Mutating a minibinder against a Burkholderiales phage tail protein

Target, a phage tail protein or possibly one domain of it: MQKEVFQADDNGLFLYQTLANELALTPGKFNIPFGAYEDAPPQPAQGQWPRRVGDAWTMVEDYRTTPLWVVESGAPYSIGTEHAGVDGNVSYPGWGPLPAWLTEVAPKPPASQPVAAA

Starting binder, 86 residues: SEEFKREVRRRFARYMEEQEERFFKHMPASPAFEREMRKIMNKRMQRVLEEFLAEHPDAEVEEAVHFLNYEHSKLFHKEFNKRRLQ

Backbone model:
Amino acid sequence: MQKEVFQADDNGLFLYQTLANELALTPGKFNIPFGAYEDAPPQPAQGQWPRRVGDAWTMVEDYRTTPLWVVESGAPYSIGTEHAGVDGNVSYPGWGPLPAWLTEVAPKPPASQPVAAA
Amino acid sequence: SEEFKREVRRRFARYMEEQEERFFKHMPASPAFEREMRKIMNKRMQRVLEEFLAEHPDAEVEEAVHFLNYEHSKLFHKEFNKRRLQ
Repeated sequence: MQKEVFQADDNGLFLYQTLANELALTPGKFNIPFGAYEDAPPQPAQGQWPRRVGDAWTMVEDYRTTPLWVVESGAPYSIGTEHAGVDGNVSYPGWGPLPAWLTEVAPKPPASQPVAAA
Repeated sequence: SEEFKREVRRRFARYMEEQEERFFKHMPASPAFEREMRKIMNKRMQRVLEEFLAEHPDAEVEEAVHFLNYEHSKLFHKEFNKRRLQ
């Protein structure tokens, strides 16, 4: 027997549906991969994506496909890039609350600016 | 038993191939990145199997495959996340 399970990534973000096989030695129990769950996530919404937290799916803000800019410099921001913050380098993984140093509003270009370097 | 180890390796190799193929279908990466990931996971999971069998000499094939499937999922997603950030 197989059952539908729902795989999350290392951060708990929903990835895809897959299958788990029933255990022959323990009928009614299934071989569930680490990070996969038996309950379906909520349907994704615009700008939001399911994330596993403990024993429940939650919805988080999802900017992974949204263009972002650094507020201070107006430079385009590439997800995961280090940014100099108040308490050292910070980065945004592309999901969760948008930090104050990022915006989804494109700045008015006075001239092209280079992307921030490491 | 060599028959036991051979069967476990065969079943797990199929599982690993199927899961990694499904993952990269949804999370495409360069062919070189995918080959490197598969190579690393294959080597790492061989060690995981050997350690499991040393600690559980009486394990059945299903128990070993179940353990390997679980560990593969955990280690693969961690390694992928680590490497895509490099």

The target site combined strand residues, including Gln7, Leu15, Tyr16 and Thr18, with loops carrying Asp9 to Asn11, Leu23 to Leu25 and Asn31 to Phe34. Binder helix 1 and the following loop faced the strands, while helix 3 ran mainly along the target's loops. All structures and binding outcomes here are predictions, with no experimental measurements behind them.

Each variant was built on the best design so far and compared with it. Mutations always refer to the binder.

The first was p.Tyr15Gln, in helix 1, where the tyrosine only grazed target Pro33. Predicted binding was stronger, and the mutation was kept. Gln15 hydrogen-bonded to target Asn31, as did binder Asn69, although a few packing contacts elsewhere faded. An amide probably suited this polar partner better than a bulky ring.

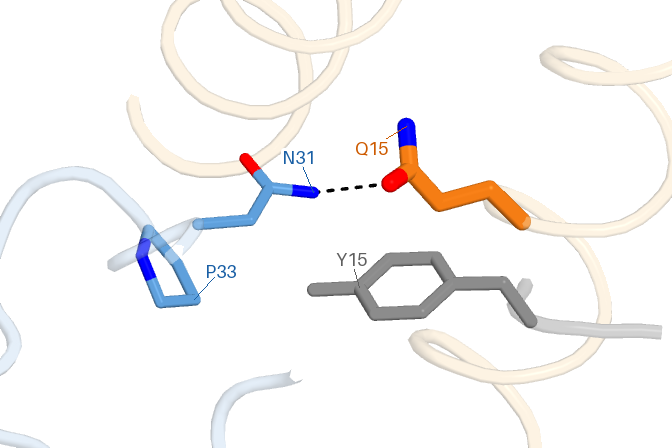
The p.Tyr15Gln mutation near target Asn31 and Pro33, with the old side chain gray, the new one orange and target residues blue. Here and below, any dashes link polar atoms that lie close in one sampled model; a bond that most other predictions lack is treated as absent in the text.

Next, p.Glu63Leu replaced a helix 3 glutamate that by then had no steady target contact. This was expected to hurt badly, as no reliable binding arrangement emerged. The contacts did not explain why.

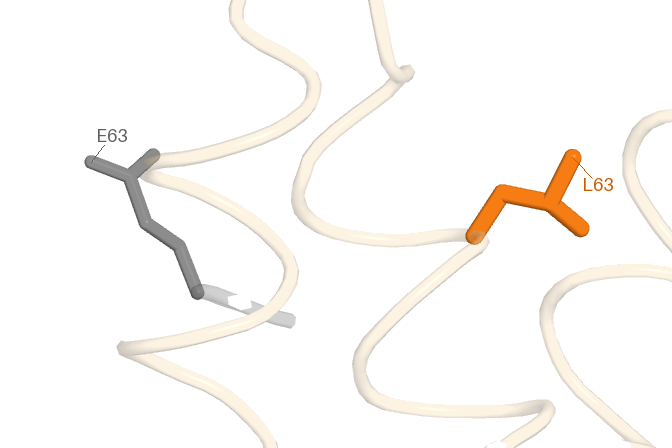
The p.Glu63Leu variant laid onto the earlier pose, with no target residue close enough to draw.

With p.Phe12Leu, the old helix 1 residue likewise had no regular partner on the target. The modelled interaction stayed about the same, and Phe12 was retained. Leucine also stayed clear of the target, and only small rearrangements appeared elsewhere.

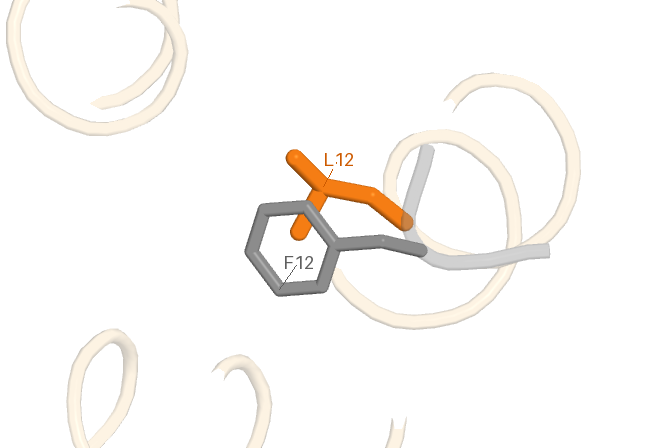
The p.Phe12Leu mutation, with no target residue within drawing range.

The pair p.His66Trp/p.Tyr70Met changed the middle of helix 3, where His66 hydrogen-bonded to target Asn31 and Tyr70 lay against target Phe34. Predicted binding was much weaker, with no convincing placement of the binder. Tryptophan may have crowded the site, or methionine may have been a poor substitute for an aromatic partner.

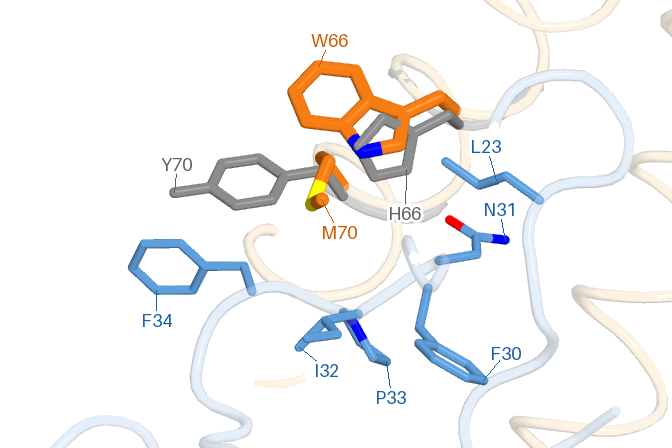
The p.His66Trp/p.Tyr70Met variant on the earlier pose, near target Leu23, Asn31 and Phe34.

In p.Phe23Ile/p.Lys74Leu, the helix 1 phenylalanine had rested on target Tyr16 and the helix 3 lysine on target Phe34. The modelled interaction got far weaker, and the complex could not be predicted reliably. Neither mutation could be blamed individually, though lysine offers both a greasy stem and a water-friendly tip, and leucine lacks the latter.

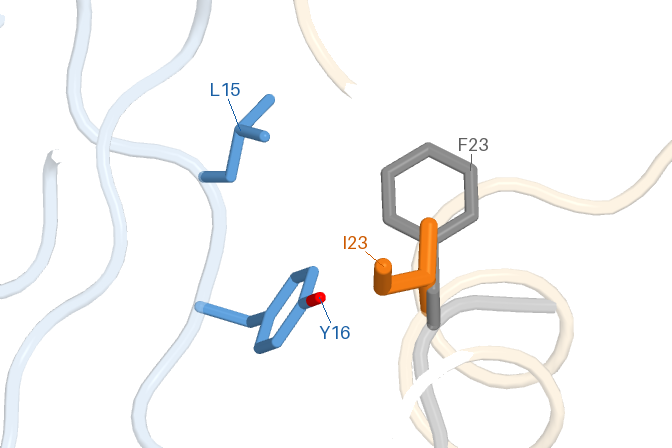
The p.Phe23Ile mutation on the earlier pose, beside target Leu15 and Tyr16.

Then came p.Phe23Val/p.Met27Ile/p.Glu62Asp. Phe23 touched target Tyr16, and loop residue Met27 touched target Leu15 and Tyr16. In helix 3, Glu62 lay along target Leu23 to Leu25, hydrogen-bonding to the backbone of Ala24 and Leu25. The combination was expected to help, and all three were carried forward. Val23 still met Tyr16 and Ile27 met Leu15, while the shorter Asp62 held only Ala24. Binder Arg22, Glu60 and His77 picked up packing against target Tyr16, Leu25 and Asp10, respectively. The compact hydrophobic residues may have let the binder seat better, but no single mutation could be credited.

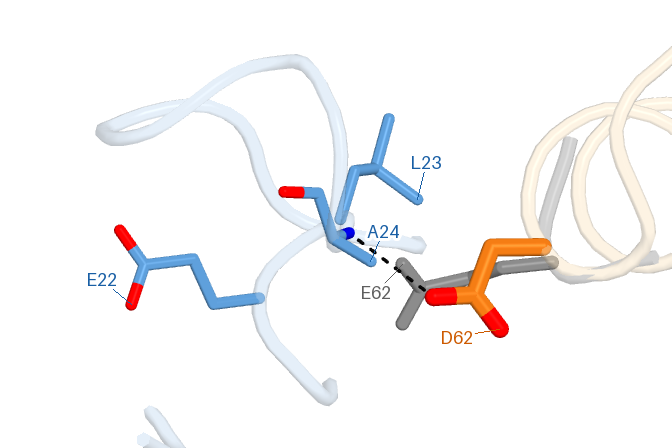
The p.Glu62Asp mutation near target Glu22, Leu23 and Ala24, with the old binder laid onto the new pose.

Both mutations in p.Gln19Tyr/p.Arg22His lay in helix 1. Gln19 brushed target Tyr16 and Pro33, and Arg22 leaned on Tyr16. Predicted binding became much weaker, and no dependable pose was found. Rigid rings may have fitted poorly where flexible side chains had been.

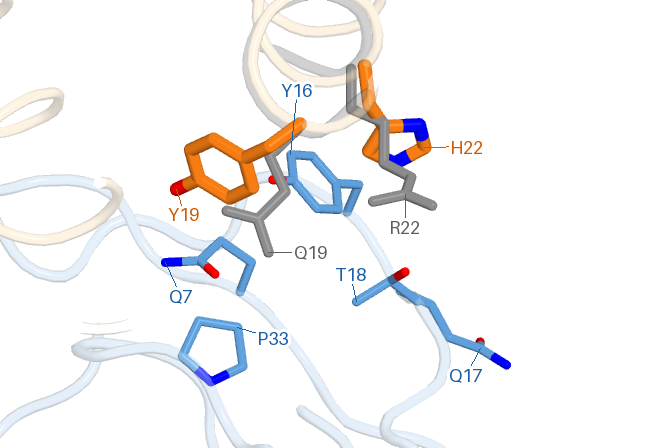
The p.Gln19Tyr/p.Arg22His variant on the earlier pose, near target Tyr16, Thr18 and Pro33.

For p.Gln15Leu/p.Asn69Ser/p.Lys78Phe, Gln15 was now just skimming target Asn31. On helix 3, Asn69 hydrogen-bonded to Asn31 and touched target Pro33, and Lys78 lay against target Asp10. The set was expected to hurt considerably. All three replacements made only glancing contact, and binder His77 lost its hydrogen bond to target Gln7 and its contact with Asp10. Shortening the Asn31 partner and removing a positive charge beside an aspartate were both plausible costs.

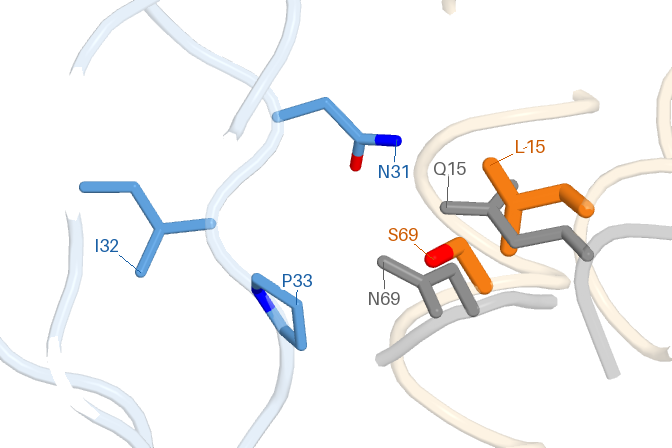
The p.Asn69Ser and p.Gln15Leu mutations around target Asn31, Ile32 and Pro33.

On its own, p.Gln19Lys altered the glutamine that lightly touched target Tyr16 and Pro33. The modelled interaction got much weaker, leaving no trustworthy pose. Such light contacts did not explain the loss, although this partly nonpolar spot may have disfavored a charge.

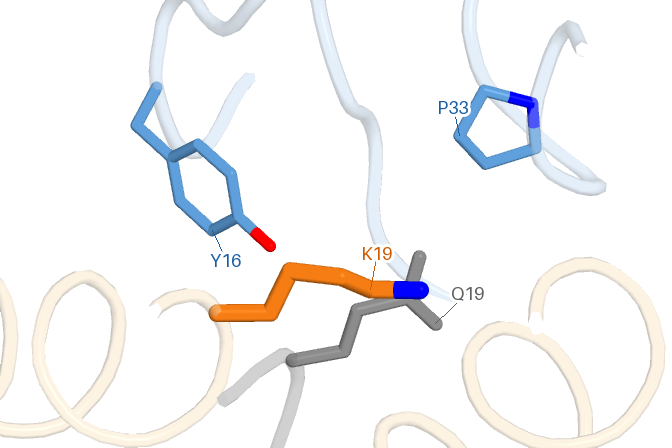
The p.Gln19Lys mutation near target Tyr16 and Pro33.

Farther along helix 3, p.His77Arg replaced a histidine that hydrogen-bonded to target Gln7 and sat against Asp9 and Asp10. Predicted binding was far weaker. Arginine formed a salt bridge with Asp10 and hydrogen bonds to the backbone of target Ala8 and Phe34, but the binder shifted. Its Arg22 and His26 left target Tyr16, and its Ile27 left target Leu15. The longer side chain apparently gained its local bonds at the expense of the overall fit.

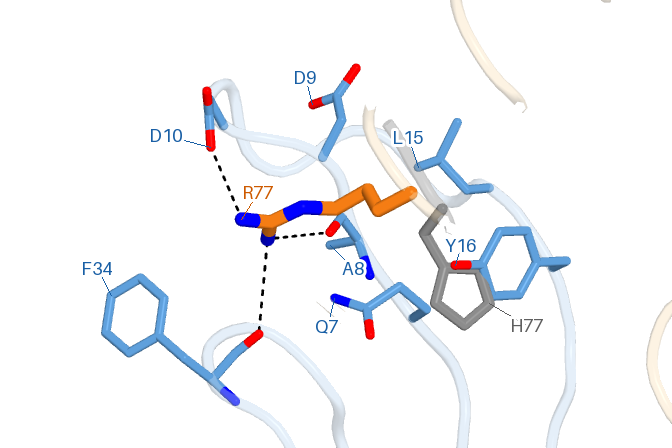
The p.His77Arg mutation among target Gln7, Ala8, Asp9, Asp10 and Phe34, with the old binder laid onto the new pose.

The mutation p.Val23Ile slightly enlarged a residue resting on target Tyr16. Predicted binding was essentially unchanged, so valine stayed. Isoleucine only grazed Tyr16, and gains and losses elsewhere seemed to cancel. This tolerance cast suspicion on p.Lys74Leu in the earlier pair, although the background had differed.

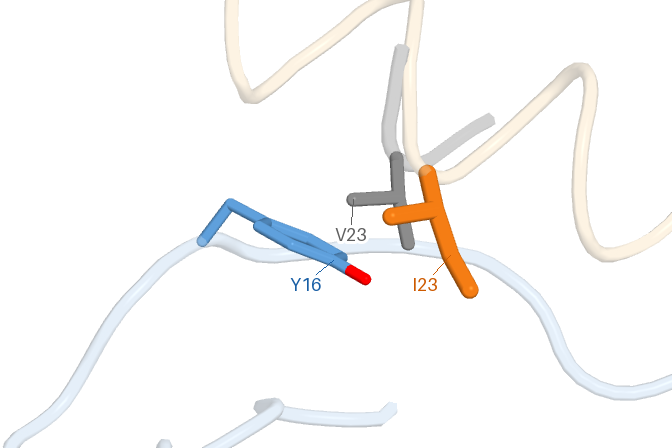
The p.Val23Ile mutation beside target Tyr16, with the old binder laid onto the new pose.

With p.His66Ser, the outgoing histidine touched target Leu23 and Asn31 and hydrogen-bonded to the latter. This was expected to hurt a great deal. Serine kept a hydrogen bond to Asn31 but did not reach Leu23, and binder His77 slipped off target Asp10. Together with the tryptophan variant, this suggested that the position needed a medium-sized side chain as well as a polar group.

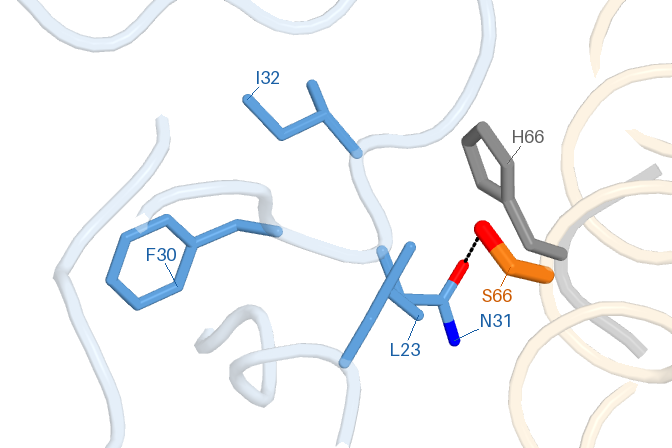
The p.His66Ser mutation near target Leu23, Phe30, Asn31 and Ile32.

In p.Arg22Ser/p.Lys74Tyr/p.Asn81Lys, Arg22 had touched target Tyr16 and Lys74 target Phe34. Asn81, late in helix 3, had touched target Asp10 and hydrogen-bonded to Asn11. The modelled interaction weakened sharply. Ser22 bonded to target Thr18, Tyr74 stayed on Phe34, and Lys81 formed a salt bridge with Asp10. These and other gains apparently failed to offset lost contacts, including those of position 22 with Tyr16, position 81 with Asn11 and binder His77's bond to target Gln7.

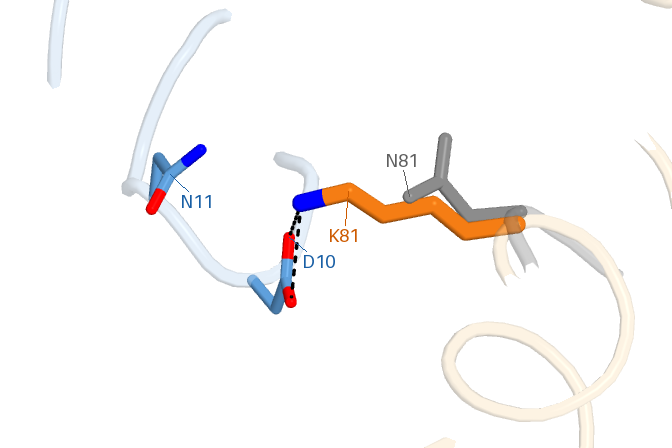
The p.Asn81Lys mutation near target Asp10 and Asn11, with the old binder laid onto the new pose.

The pair p.Arg22Lys/p.Asp62Glu changed the arginine on target Tyr16 and the aspartate bonded to the backbone of target Ala24. Predicted binding was stronger, and this became the best design so far. Lys22 kept Tyr16 and added a hydrogen bond to target Thr18. The restored Glu62 again lay along target Leu23 to Leu25, bonding to the backbone of Ala24 and Leu25. Its extra methylene probably supplied the reach, though the two contributions were not separated.

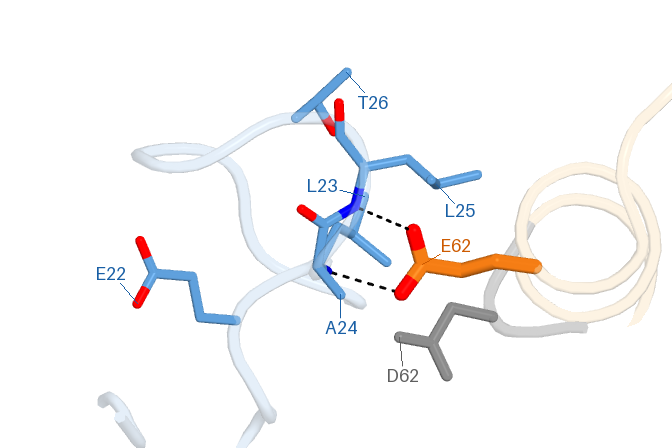
The p.Asp62Glu mutation along target Glu22 to Thr26.

Next, p.Glu62Asp/p.His77Glu/p.Asn81His altered that loop-binding glutamate, the histidine on target Gln7 and Asp10, and the asparagine on Asp10. The modelled interaction got far weaker, with no credible complex. Asp62 had been tolerated before, so repulsion between Glu77 and the target's Asp9 and Asp10 was a likelier cause, though unproven.

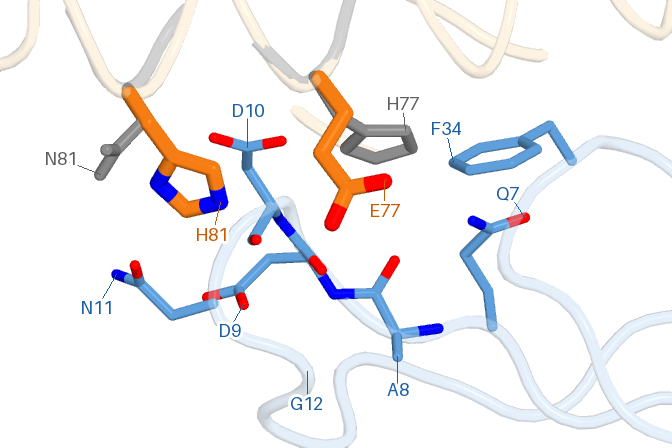
The p.His77Glu and p.Asn81His mutations on the earlier pose, near target Gln7, Asp9, Asp10 and Asn11.

In p.Glu60Lys/p.Glu62Met/p.Asn69His, loop residue Glu60 had rested on target Leu25, Glu62 had held the adjacent backbone, and Asn69 had bonded to target Asn31. These mutations were expected to hurt heavily. His69 preserved a bond to Asn31, but Lys60 hardly reached Leu25 and Met62 had no lasting contact. Methionine cannot replace a carboxylate as a strong hydrogen-bond acceptor, which probably contributed.

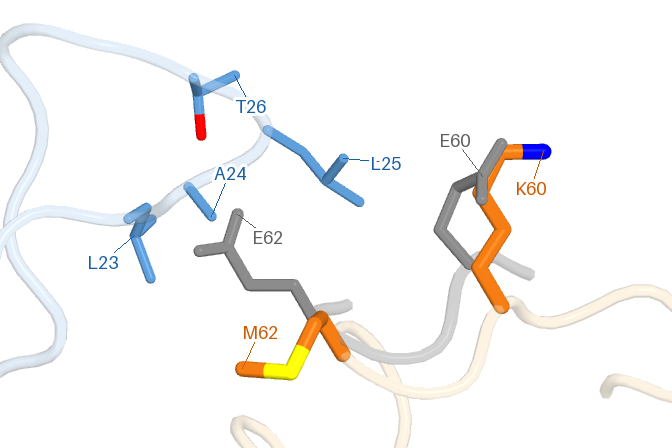
The p.Glu62Met and p.Glu60Lys mutations beside target Leu23 to Thr26.

In p.Gln19Phe/p.Glu62Asp/p.Lys82Arg, Gln19 had skimmed target Gln7, Tyr16 and Pro33, Glu62 had spanned target Leu23 to Leu25, and Lys82 in helix 3 had no steady partner. Predicted binding was much weaker. Phe19 settled against Gln7 and Pro33, Asp62 held only Ala24, and Arg82 remained unengaged. The shorter reach at 62 may have contributed, but every variant replacing Gln19 had also fared poorly.

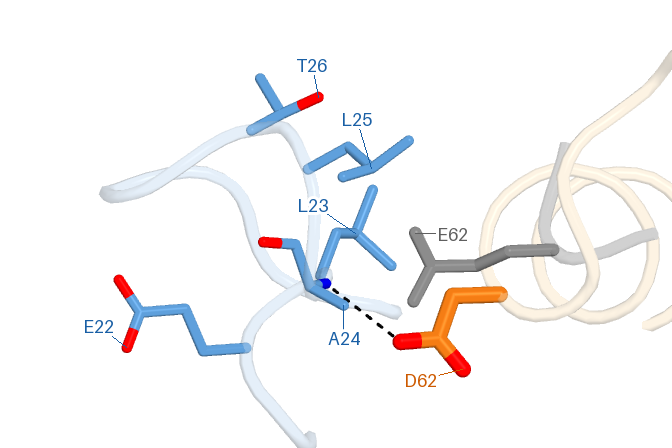
The p.Glu62Asp mutation near target Leu23, Ala24 and Leu25.

The overall best design carried p.Tyr15Gln/p.Arg22Lys/p.Phe23Val/p.Met27Ile, with Glu62 back in place. Its interface was confidently modelled, and its predicted binding was far stronger than at the start.

Final binder: SEEFKREVRRRFARQMEEQEEKVFKHIPASPAFEREMRKIMNKRMQRVLEEFLAEHPDAEVEEAVHFLNYEHSKLFHKEFNKRRLQ

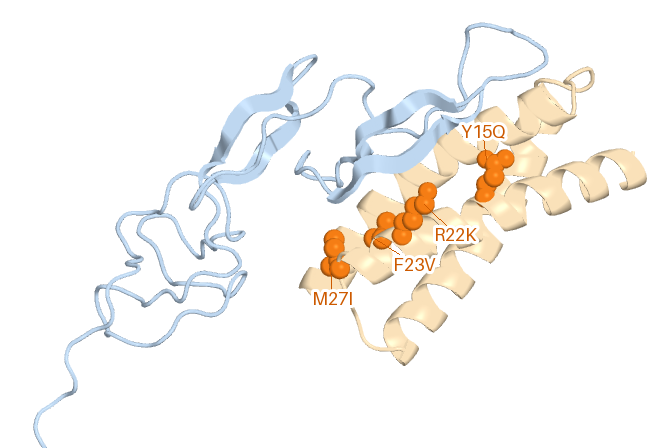
The final complex, with the target pale blue, the binder pale orange and side chains that differ from the start as orange spheres.

For this target, the predictions favored polar partners for Asn31, supplied by binder Gln15, His66 and Asn69, with His66 large enough to reach target Leu23 too. The backbone of target Ala24 and Leu25 suited a carboxylate at binder position 62, preferably glutamate, with Glu60 alongside. Target Leu15, Tyr16 and Thr18 were served by compact hydrophobic residues at binder positions 23 and 27, plus His26 and a long, polar-tipped Lys22. Binder Tyr70, Ser73 and Lys74 covered target Phe34, while His77, Lys78 and Asn81 met the patch around target Gln7 and Asp10. Several of these roles rested on contacts or combined mutations alone.

The predictions argued against shrinking binder His66, replacing Gln19, putting leucine at 63, or placing arginine or an acid at 77. New salt bridges to target Asp10 did not pay off in variants that lost contacts elsewhere.